The target is an EF hand domain-containing protein from Hexamita inflata, possibly a single domain of it. Its site is a surface of helices and loops where acidic side chains flank hydrophobic ones.

Target sequence: MNKVQMIRNEIYTDAFNSIDLNKSNGISRDQISVYLNRVLKNIDVDIEQAMGILDVMNIASDAKINVNQFLQFMYIFENAELEQVSSICFYLSDTNFSGKIDKNELRGMFVKLNIPADDEDVIEIVNNLGELELDYEQFTEFISTLVD

The starting binder, a 64-residue minibinder, lays its second helix along that surface.

Starting sequence: MRRRRRRIRELRAAIRRVERIMRRNAGTMSPEEIRELRYRYYVLEQELELEILRLRIERYLRRR

The two are predicted to dock like this:
Amino acid sequence: MNKVQMIRNEIYTDAFNSIDLNKSNGISRDQISVYLNRVLKNIDVDIEQAMGILDVMNIASDAKINVNQFLQFMYIFENAELEQVSSICFYLSDTNFSGKIDKNELRGMFVKLNIPADDEDVIEIVNNLGELELDYEQFTEFISTLVD
Amino acid sequence: MRRRRRRIRELRAAIRRVERIMRRNAGTMSPEEIRELRYRYYVLEQELELEILRLRIERYLRRR
């Protein structure tokens, strides 16, 4: 994780703590929506579309979100093309916030998507497009080769 | 794969239904009702895109 992302995560941790007044390590979807409306007041962003990230993350509508989930949510929100679910999946799989996914993170993505793939399949995808990891451009290239 | 294609058809139908509701009732809905329908619309679109992505990746893996 680079220094810029470390600073952003510190900012978002502080934001989470300011929302989590009960110190329960759990905030609601409504609290996230309020936060986004406040900080994005002058930005042309569709909050309803952004809240859909939590559904891709498999967070139930009545579940509380912990700080790690909030950091992942903000990472996806800031970096993904929200109209493309594959983009959301890439940044969701990038659990160390590096801008790249390795074979283990790609495997994690396939598991979350219920796609049966063995280790050889995952390794082949990563090696054909990158070396040890895929960045976003390489991942979108892979997605673009898929047939409908 | 046949279950995925059925699910895709069902999601497309659900999306069309939400689009019709928004179109027919745009002048009579409260701001809160509009936001709720837009959220439901985006969730359905995401689910549809996920099913399509699953189908495409599964097809790719079968081809080796």

All structures and binding changes here are computed, and no measurement confirms them. Each design is built on and compared with the reference, the best design so far. Swaps always refer to the binder.

## Design 1: E49R, L50I

Binder Glu49 and Leu50 both rest on target Val85, and Glu49 hydrogen-bonds to its backbone. The pair is predicted to weaken binding greatly. No reliable pose emerges; a long cation or a beta-branched side chain may fit poorly here.

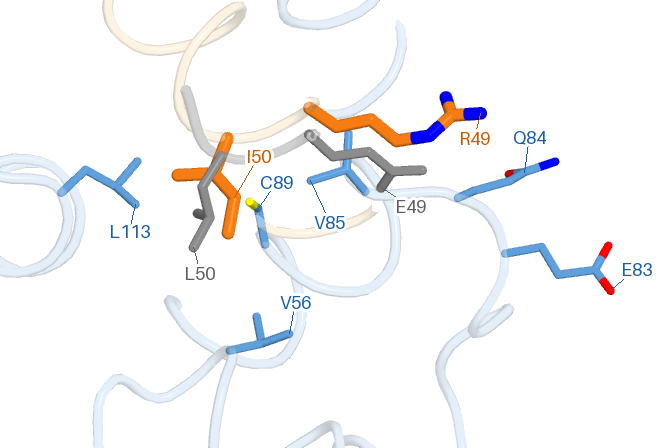
E49R and L50I near target Glu83, Gln84 and Val85, with old side chains gray, new ones orange and target residues blue. Here and below, any dashes link polar atoms that lie close in one sampled model; some don't hold up in repeat predictions, and the text doesn't count them.

## Design 2: R4K, L53R

Binder Arg4 grazes target Leu113 and Asn114, while binder Leu53 lies against target Ser86. With these swaps, the binder is expected to bind much worse. Its placement becomes uncertain, plausibly because Arg53 brings charge into largely nonpolar surroundings.

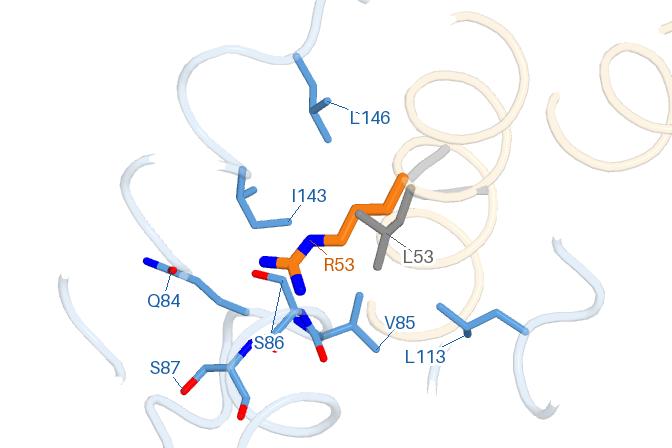
L53R, laid onto the reference pose, near target Val85, Ser86 and Ile143.

## Design 3: L50Y, R56V

Binder Leu50 touches target Val85. Binder Arg56 forms a salt bridge with target Asp148 and hydrogen-bonds to the backbone of target Ile143 and Leu146. Predicted binding is far poorer, with no dependable pose. Tyrosine may be too bulky, and valine cannot replace arginine's bonds.

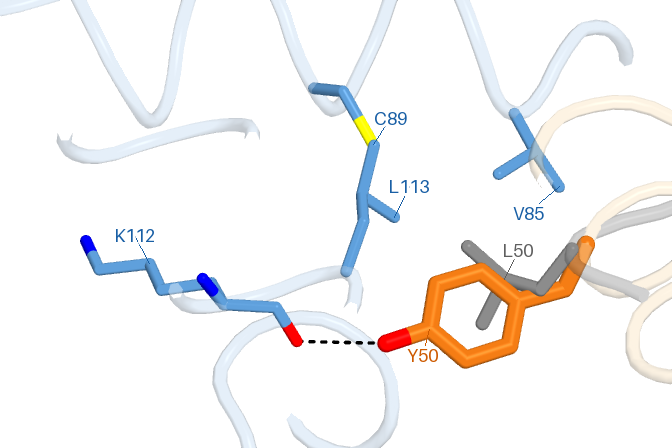
L50Y near target Val85, Cys89 and Leu113.

## Design 4: R38W, Y42F

Binder Arg38 pairs with target Asp46 and Glu48, and binder Tyr42 hydrogen-bonds to the same aspartate. The variant is a worse predicted binder than the reference. Trp38 finds no steady contact and Phe42 only brushes those acids, suggesting that this patch favors polar partners.

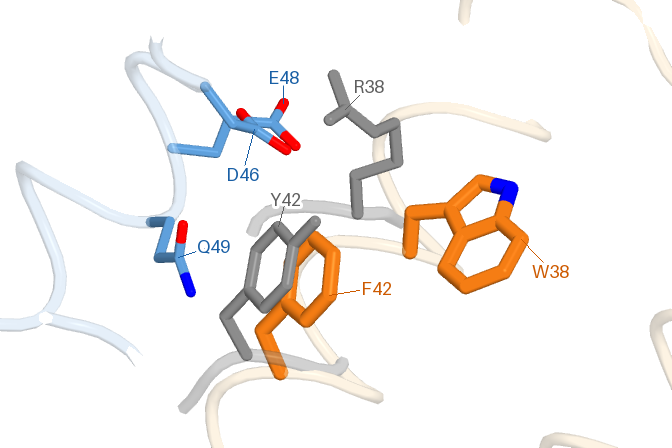
Y42F and R38W near target Asp46, Glu48 and Gln49.

## Design 5: E49R, R59H

Binder Glu49 bonds to the backbone of target Val85, and binder Arg59 to that of target Val147 and Asp148. The swaps sharply weaken predicted binding and leave the pose unresolved. E49R recurs from design 1, which casts suspicion on it, though histidine also lacks arginine's reach.

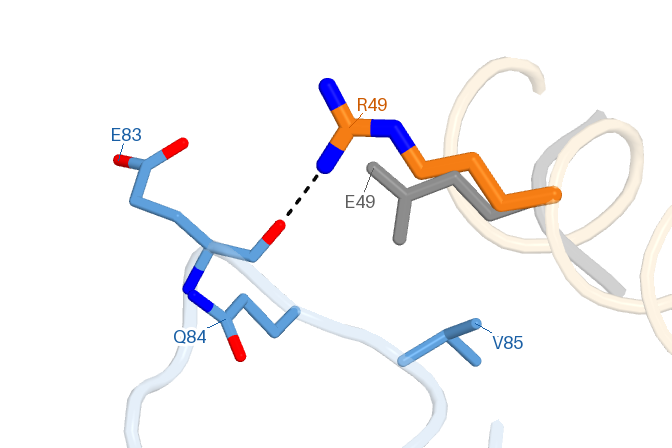
E49R near target Glu83, Gln84 and Val85.

## Design 6: Y39L, R56K, R59F, L61F

Binder Tyr39 hydrogen-bonds to target Arg29 and Asp55. Binder Arg56 and Arg59 hold the target's C-terminus, and binder Leu61 meets target Ala117 and Asp121. If all are swapped, the binder is expected to bind worse. No convincing pose forms, possibly because hydrogen-bonding groups disappear at both ends of the site.

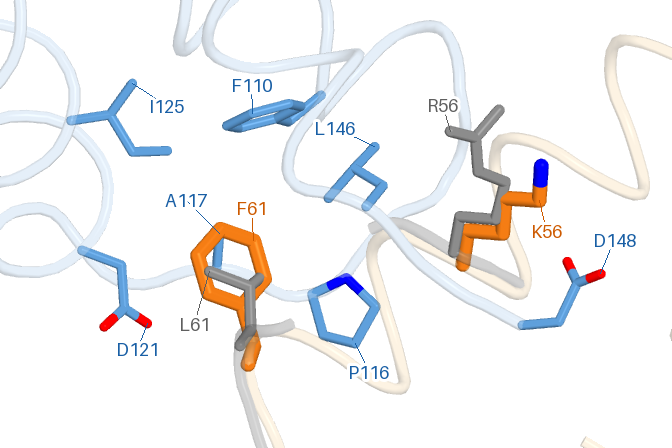
L61F and R56K near target Ala117, Asp121, Leu146 and Asp148.

## Design 7: Q46T, E49L

Binder Gln46 sits against target Gly52 and Val56, and binder Glu49 bonds to the backbone of target Val85. Binding is likely to be much poorer, and the model cannot place the binder reliably. Threonine may be too short, and leucine's side chain cannot hydrogen-bond.

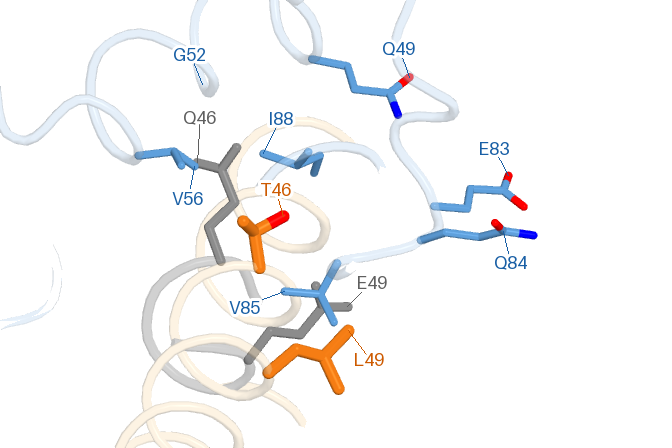
Q46T and E49L near target Gly52, Val56 and Val85.

## Design 8: T28R, Y42H, V43S, E49Q

In the binder, Thr28 has no steady contact, Tyr42 bonds to target Asp46, Val43 skims target Asp55, and Glu49 bonds to target Val85. The variant is a better predicted binder and becomes the reference.

Binder His42 keeps the Asp46 bond, Arg28 stays clear, and Ser43 still skims Asp55. Binder Gln49 adds a backbone bond to target Glu83. Its neutral amide can donate hydrogen bonds and may suit this acidic target, but no swap is isolated.

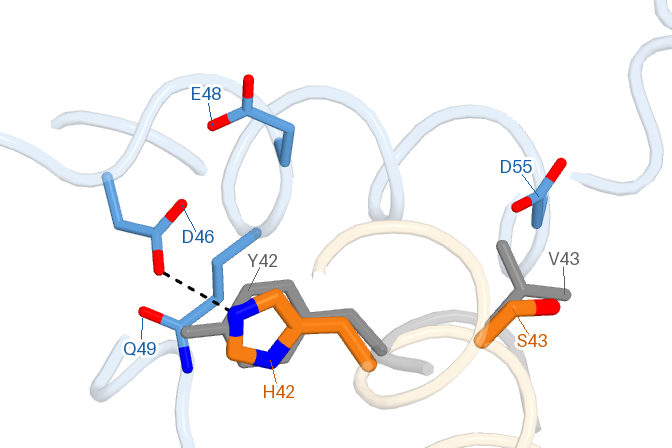
Y42H and V43S near target Asp46, Glu48, Gln49 and Asp55.

## Design 9: R54Q, E58D

Binder Arg54 bonds to the backbone of target Leu113 and touches target Ile115, while binder Glu58 grazes target Asn114 through Pro116. The pair weakens predicted binding. Gln54 only rests on Leu113 and Asp58 only brushes Pro116, so lost reach is a likely cause.

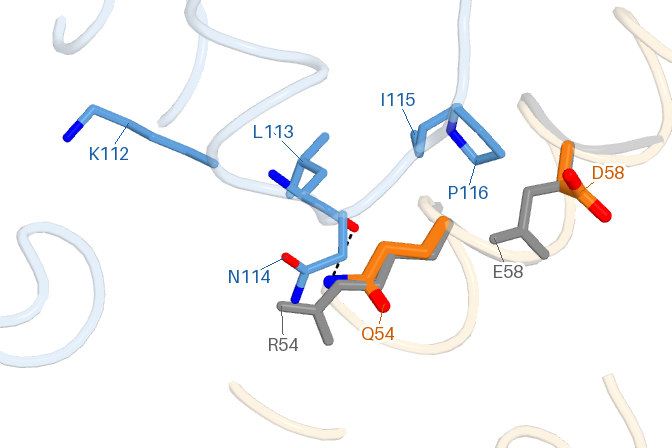
R54Q and E58D near target Leu113, Asn114, Ile115 and Pro116.

## Design 10: Q46M, L50I, R59M, R63E

Binder Gln46 and Leu50 contact target Gly52, Val56 and Val85, while binder Arg59 and Arg63 meet the target's C-terminus. With these swaps, the binder is expected to bind far worse, and no clear pose remains. Losing positive charge near target Asp148 may contribute, as may L50I.

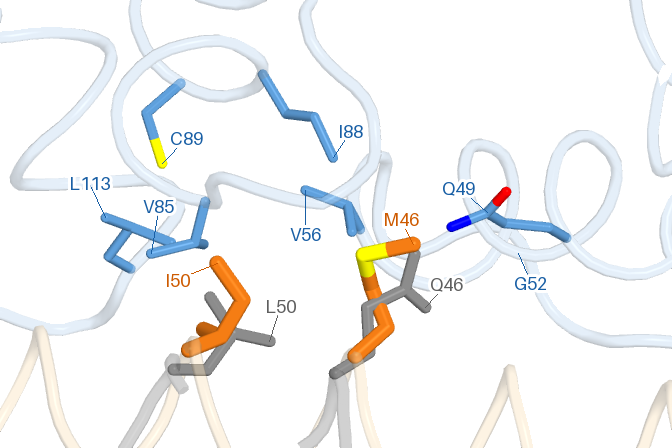
Q46M and L50I near target Gly52, Val56 and Val85.

## Design 11: L50F, I52A, R56E, I57A

In the binder, Leu50 touches target Val85, Ile52 grazes target Asp148, Arg56 pairs with that aspartate, and Ile57 lies on target Phe110 and Ile115. Binding is likely to be far poorer, with the pose undetermined. Glu56 could repel Asp148, and Ala57 removes hydrophobic bulk.

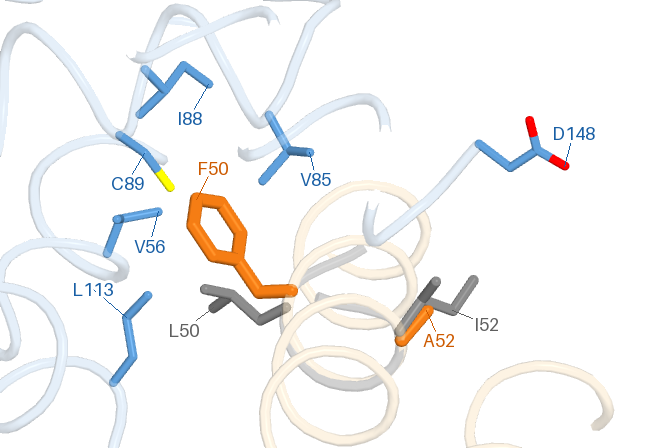
L50F and I52A near target Val85, Leu113 and Asp148.

## Design 12: R56Y, E58V

Binder Arg56 bonds to target Ile143, Leu146 and Asp148, and binder Glu58 lightly touches the loop around target Ile115. The variant is predicted to bind about as well as the reference and is not kept. Tyr56 settles against target Leu146 and Val147, and Val58 against Ile115. This packing may offset the lost salt bridge.

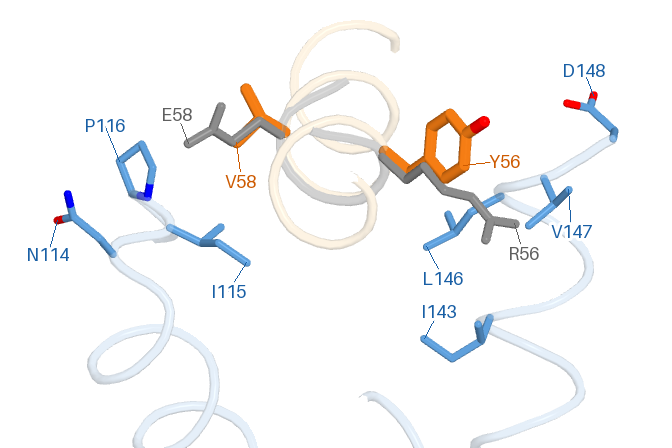
R56Y and E58V near target Ile115, Leu146, Val147 and Asp148.

## Design 13: R6E, Q46L

Binder Arg6 has no steady target contact. Binder Gln46 touches target Val56 and bonds to the backbone of target Gly52. The pair improves predicted binding and gives the new reference.

Glu6 stays clear, while Leu46 trades the hydrogen bond for added packing on target Val85 and Ile88, probably filling a hydrophobic hollow. Binder Ser43 also gains a bond to target Asp55. Shape may matter too, since the threonine and methionine variants fared badly, albeit alongside other swaps.

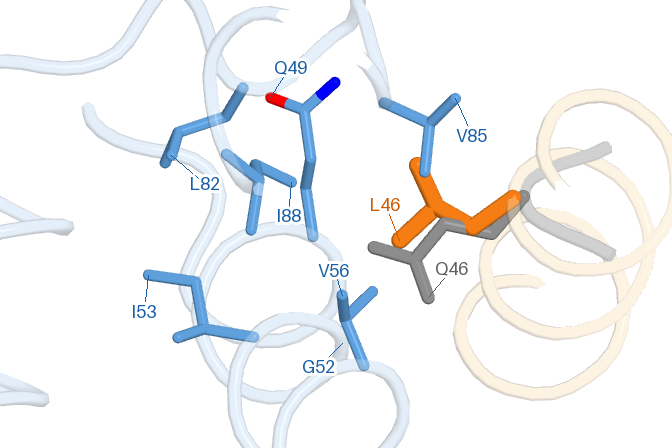
Q46L near target Gly52, Val56, Val85 and Ile88.

## Design 14: L53F, L61M

Binder Leu53 contacts target Ser86, and binder Leu61 contacts target Ala117 and Asp121. After these swaps, the binder is expected to bind much worse. Yet Phe53 adds target Val85, Cys89, Leu113 and Ile143, and Met61 adds target Phe110. Those gains do not explain the result. The rigid ring may shift the helix, as binder Tyr39 loses its bond to target Asp55 and binder Leu46 leaves target Ile88.

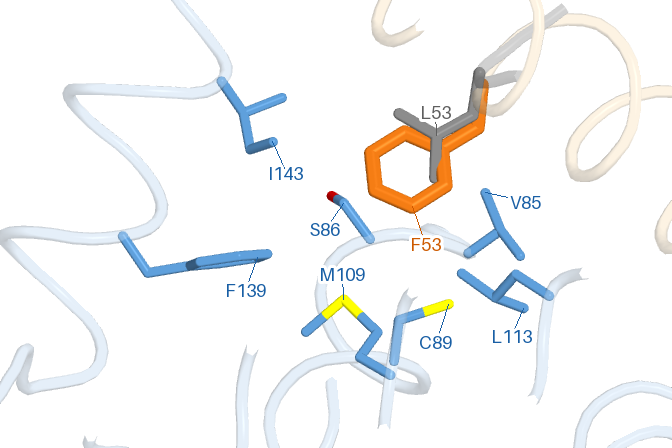
L53F near target Val85, Ser86, Cys89, Leu113 and Ile143.

## Design 15: H42S, L46F, L50V, R64H

Binder His42 bonds to target Asp46, binder Leu46 and Leu50 share target Val85, and binder Arg64 pairs with target Glu124. Binding is likely to be far poorer, and no trustworthy pose results. Reshaping both leucines may spoil the central fit, while the other swaps shorten polar side chains.

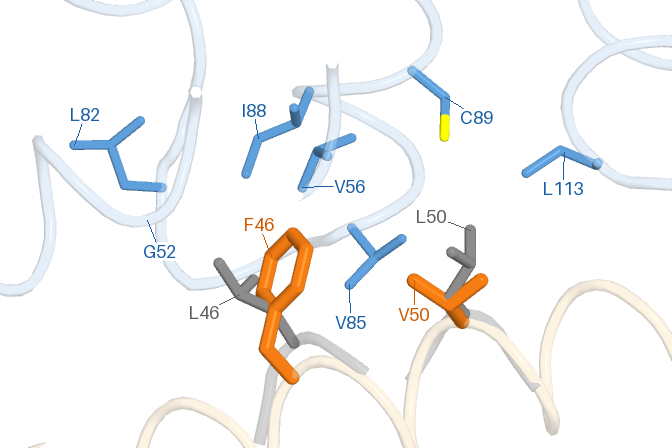
L46F and L50V near target Val56, Val85 and Ile88.

## Design 16: R4Y, L53M

Binder Arg4 now bonds to the backbone of target Asn114, and binder Leu53 rests on target Ser86. The variant is a better predicted binder and becomes the reference.

Tyr4 only grazes Asn114, while Met53 extends to target Cys89 and Ile143. Flexible, uncharged methionine may fit where phenylalanine and arginine seem not to, though R4Y could contribute. Binder His42 also trades its bond with target Asp46 for backbone bonds to target Gln49 and Leu82.

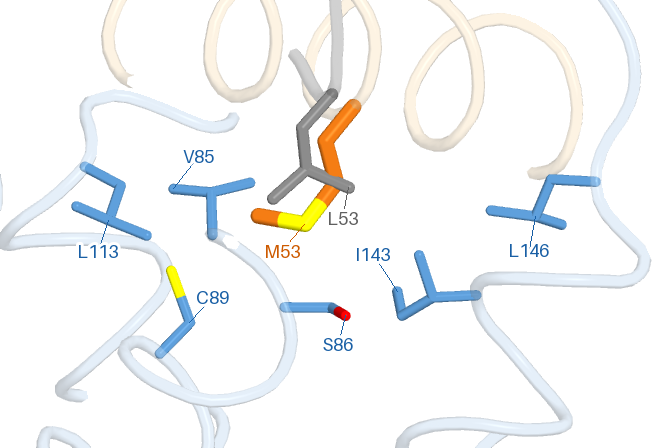
L53M near target Ser86, Cys89 and Ile143.

## What the target favors

Design 16 is the best overall, carrying R4Y, R6E, T28R, Y42H, V43S, Q46L, E49Q and L53M. Its modelled interface is confident, and its predicted binding is far better than the starting binder's.

Final sequence: MRRYRERIRELRAAIRRVERIMRRNAGRMSPEEIRELRYRYHSLELELQLEIMRLRIERYLRRR

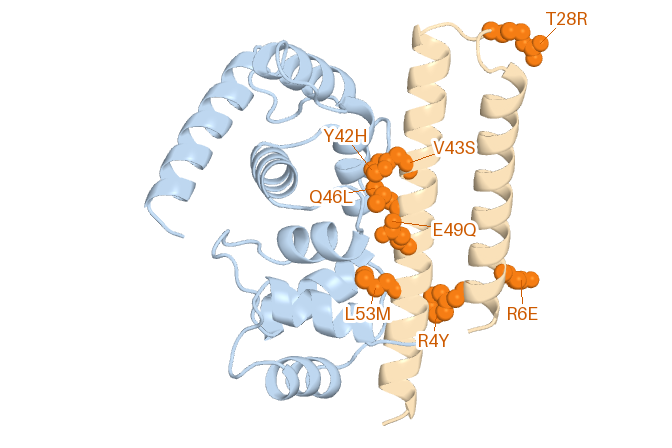
The final complex, with the target pale blue, the binder pale orange and side chains that differ from the start as orange spheres.

The predictions favor a closely fitted hydrophobic center on the binder's second helix: Leu46 and Leu50 around target Val85, Met53 against target Cys89 and Ile143, and Ile57 and Tyr60 toward target Phe110 and Phe142. Around it they favor hydrogen-bonding side chains at binder positions 39, 42, 43 and 49, and arginines at 38, 54, 59 and 64 that reach target acids or backbone. Binder position 56 takes arginine, or tyrosine when paired with Val58.

They disfavor replacing binder Leu50, putting arginine at 49 or 53, putting phenylalanine at 46 or 53, and stripping polar groups opposite target Asp46 and Glu48. Every design combines swaps, so each single-position preference remains an inference.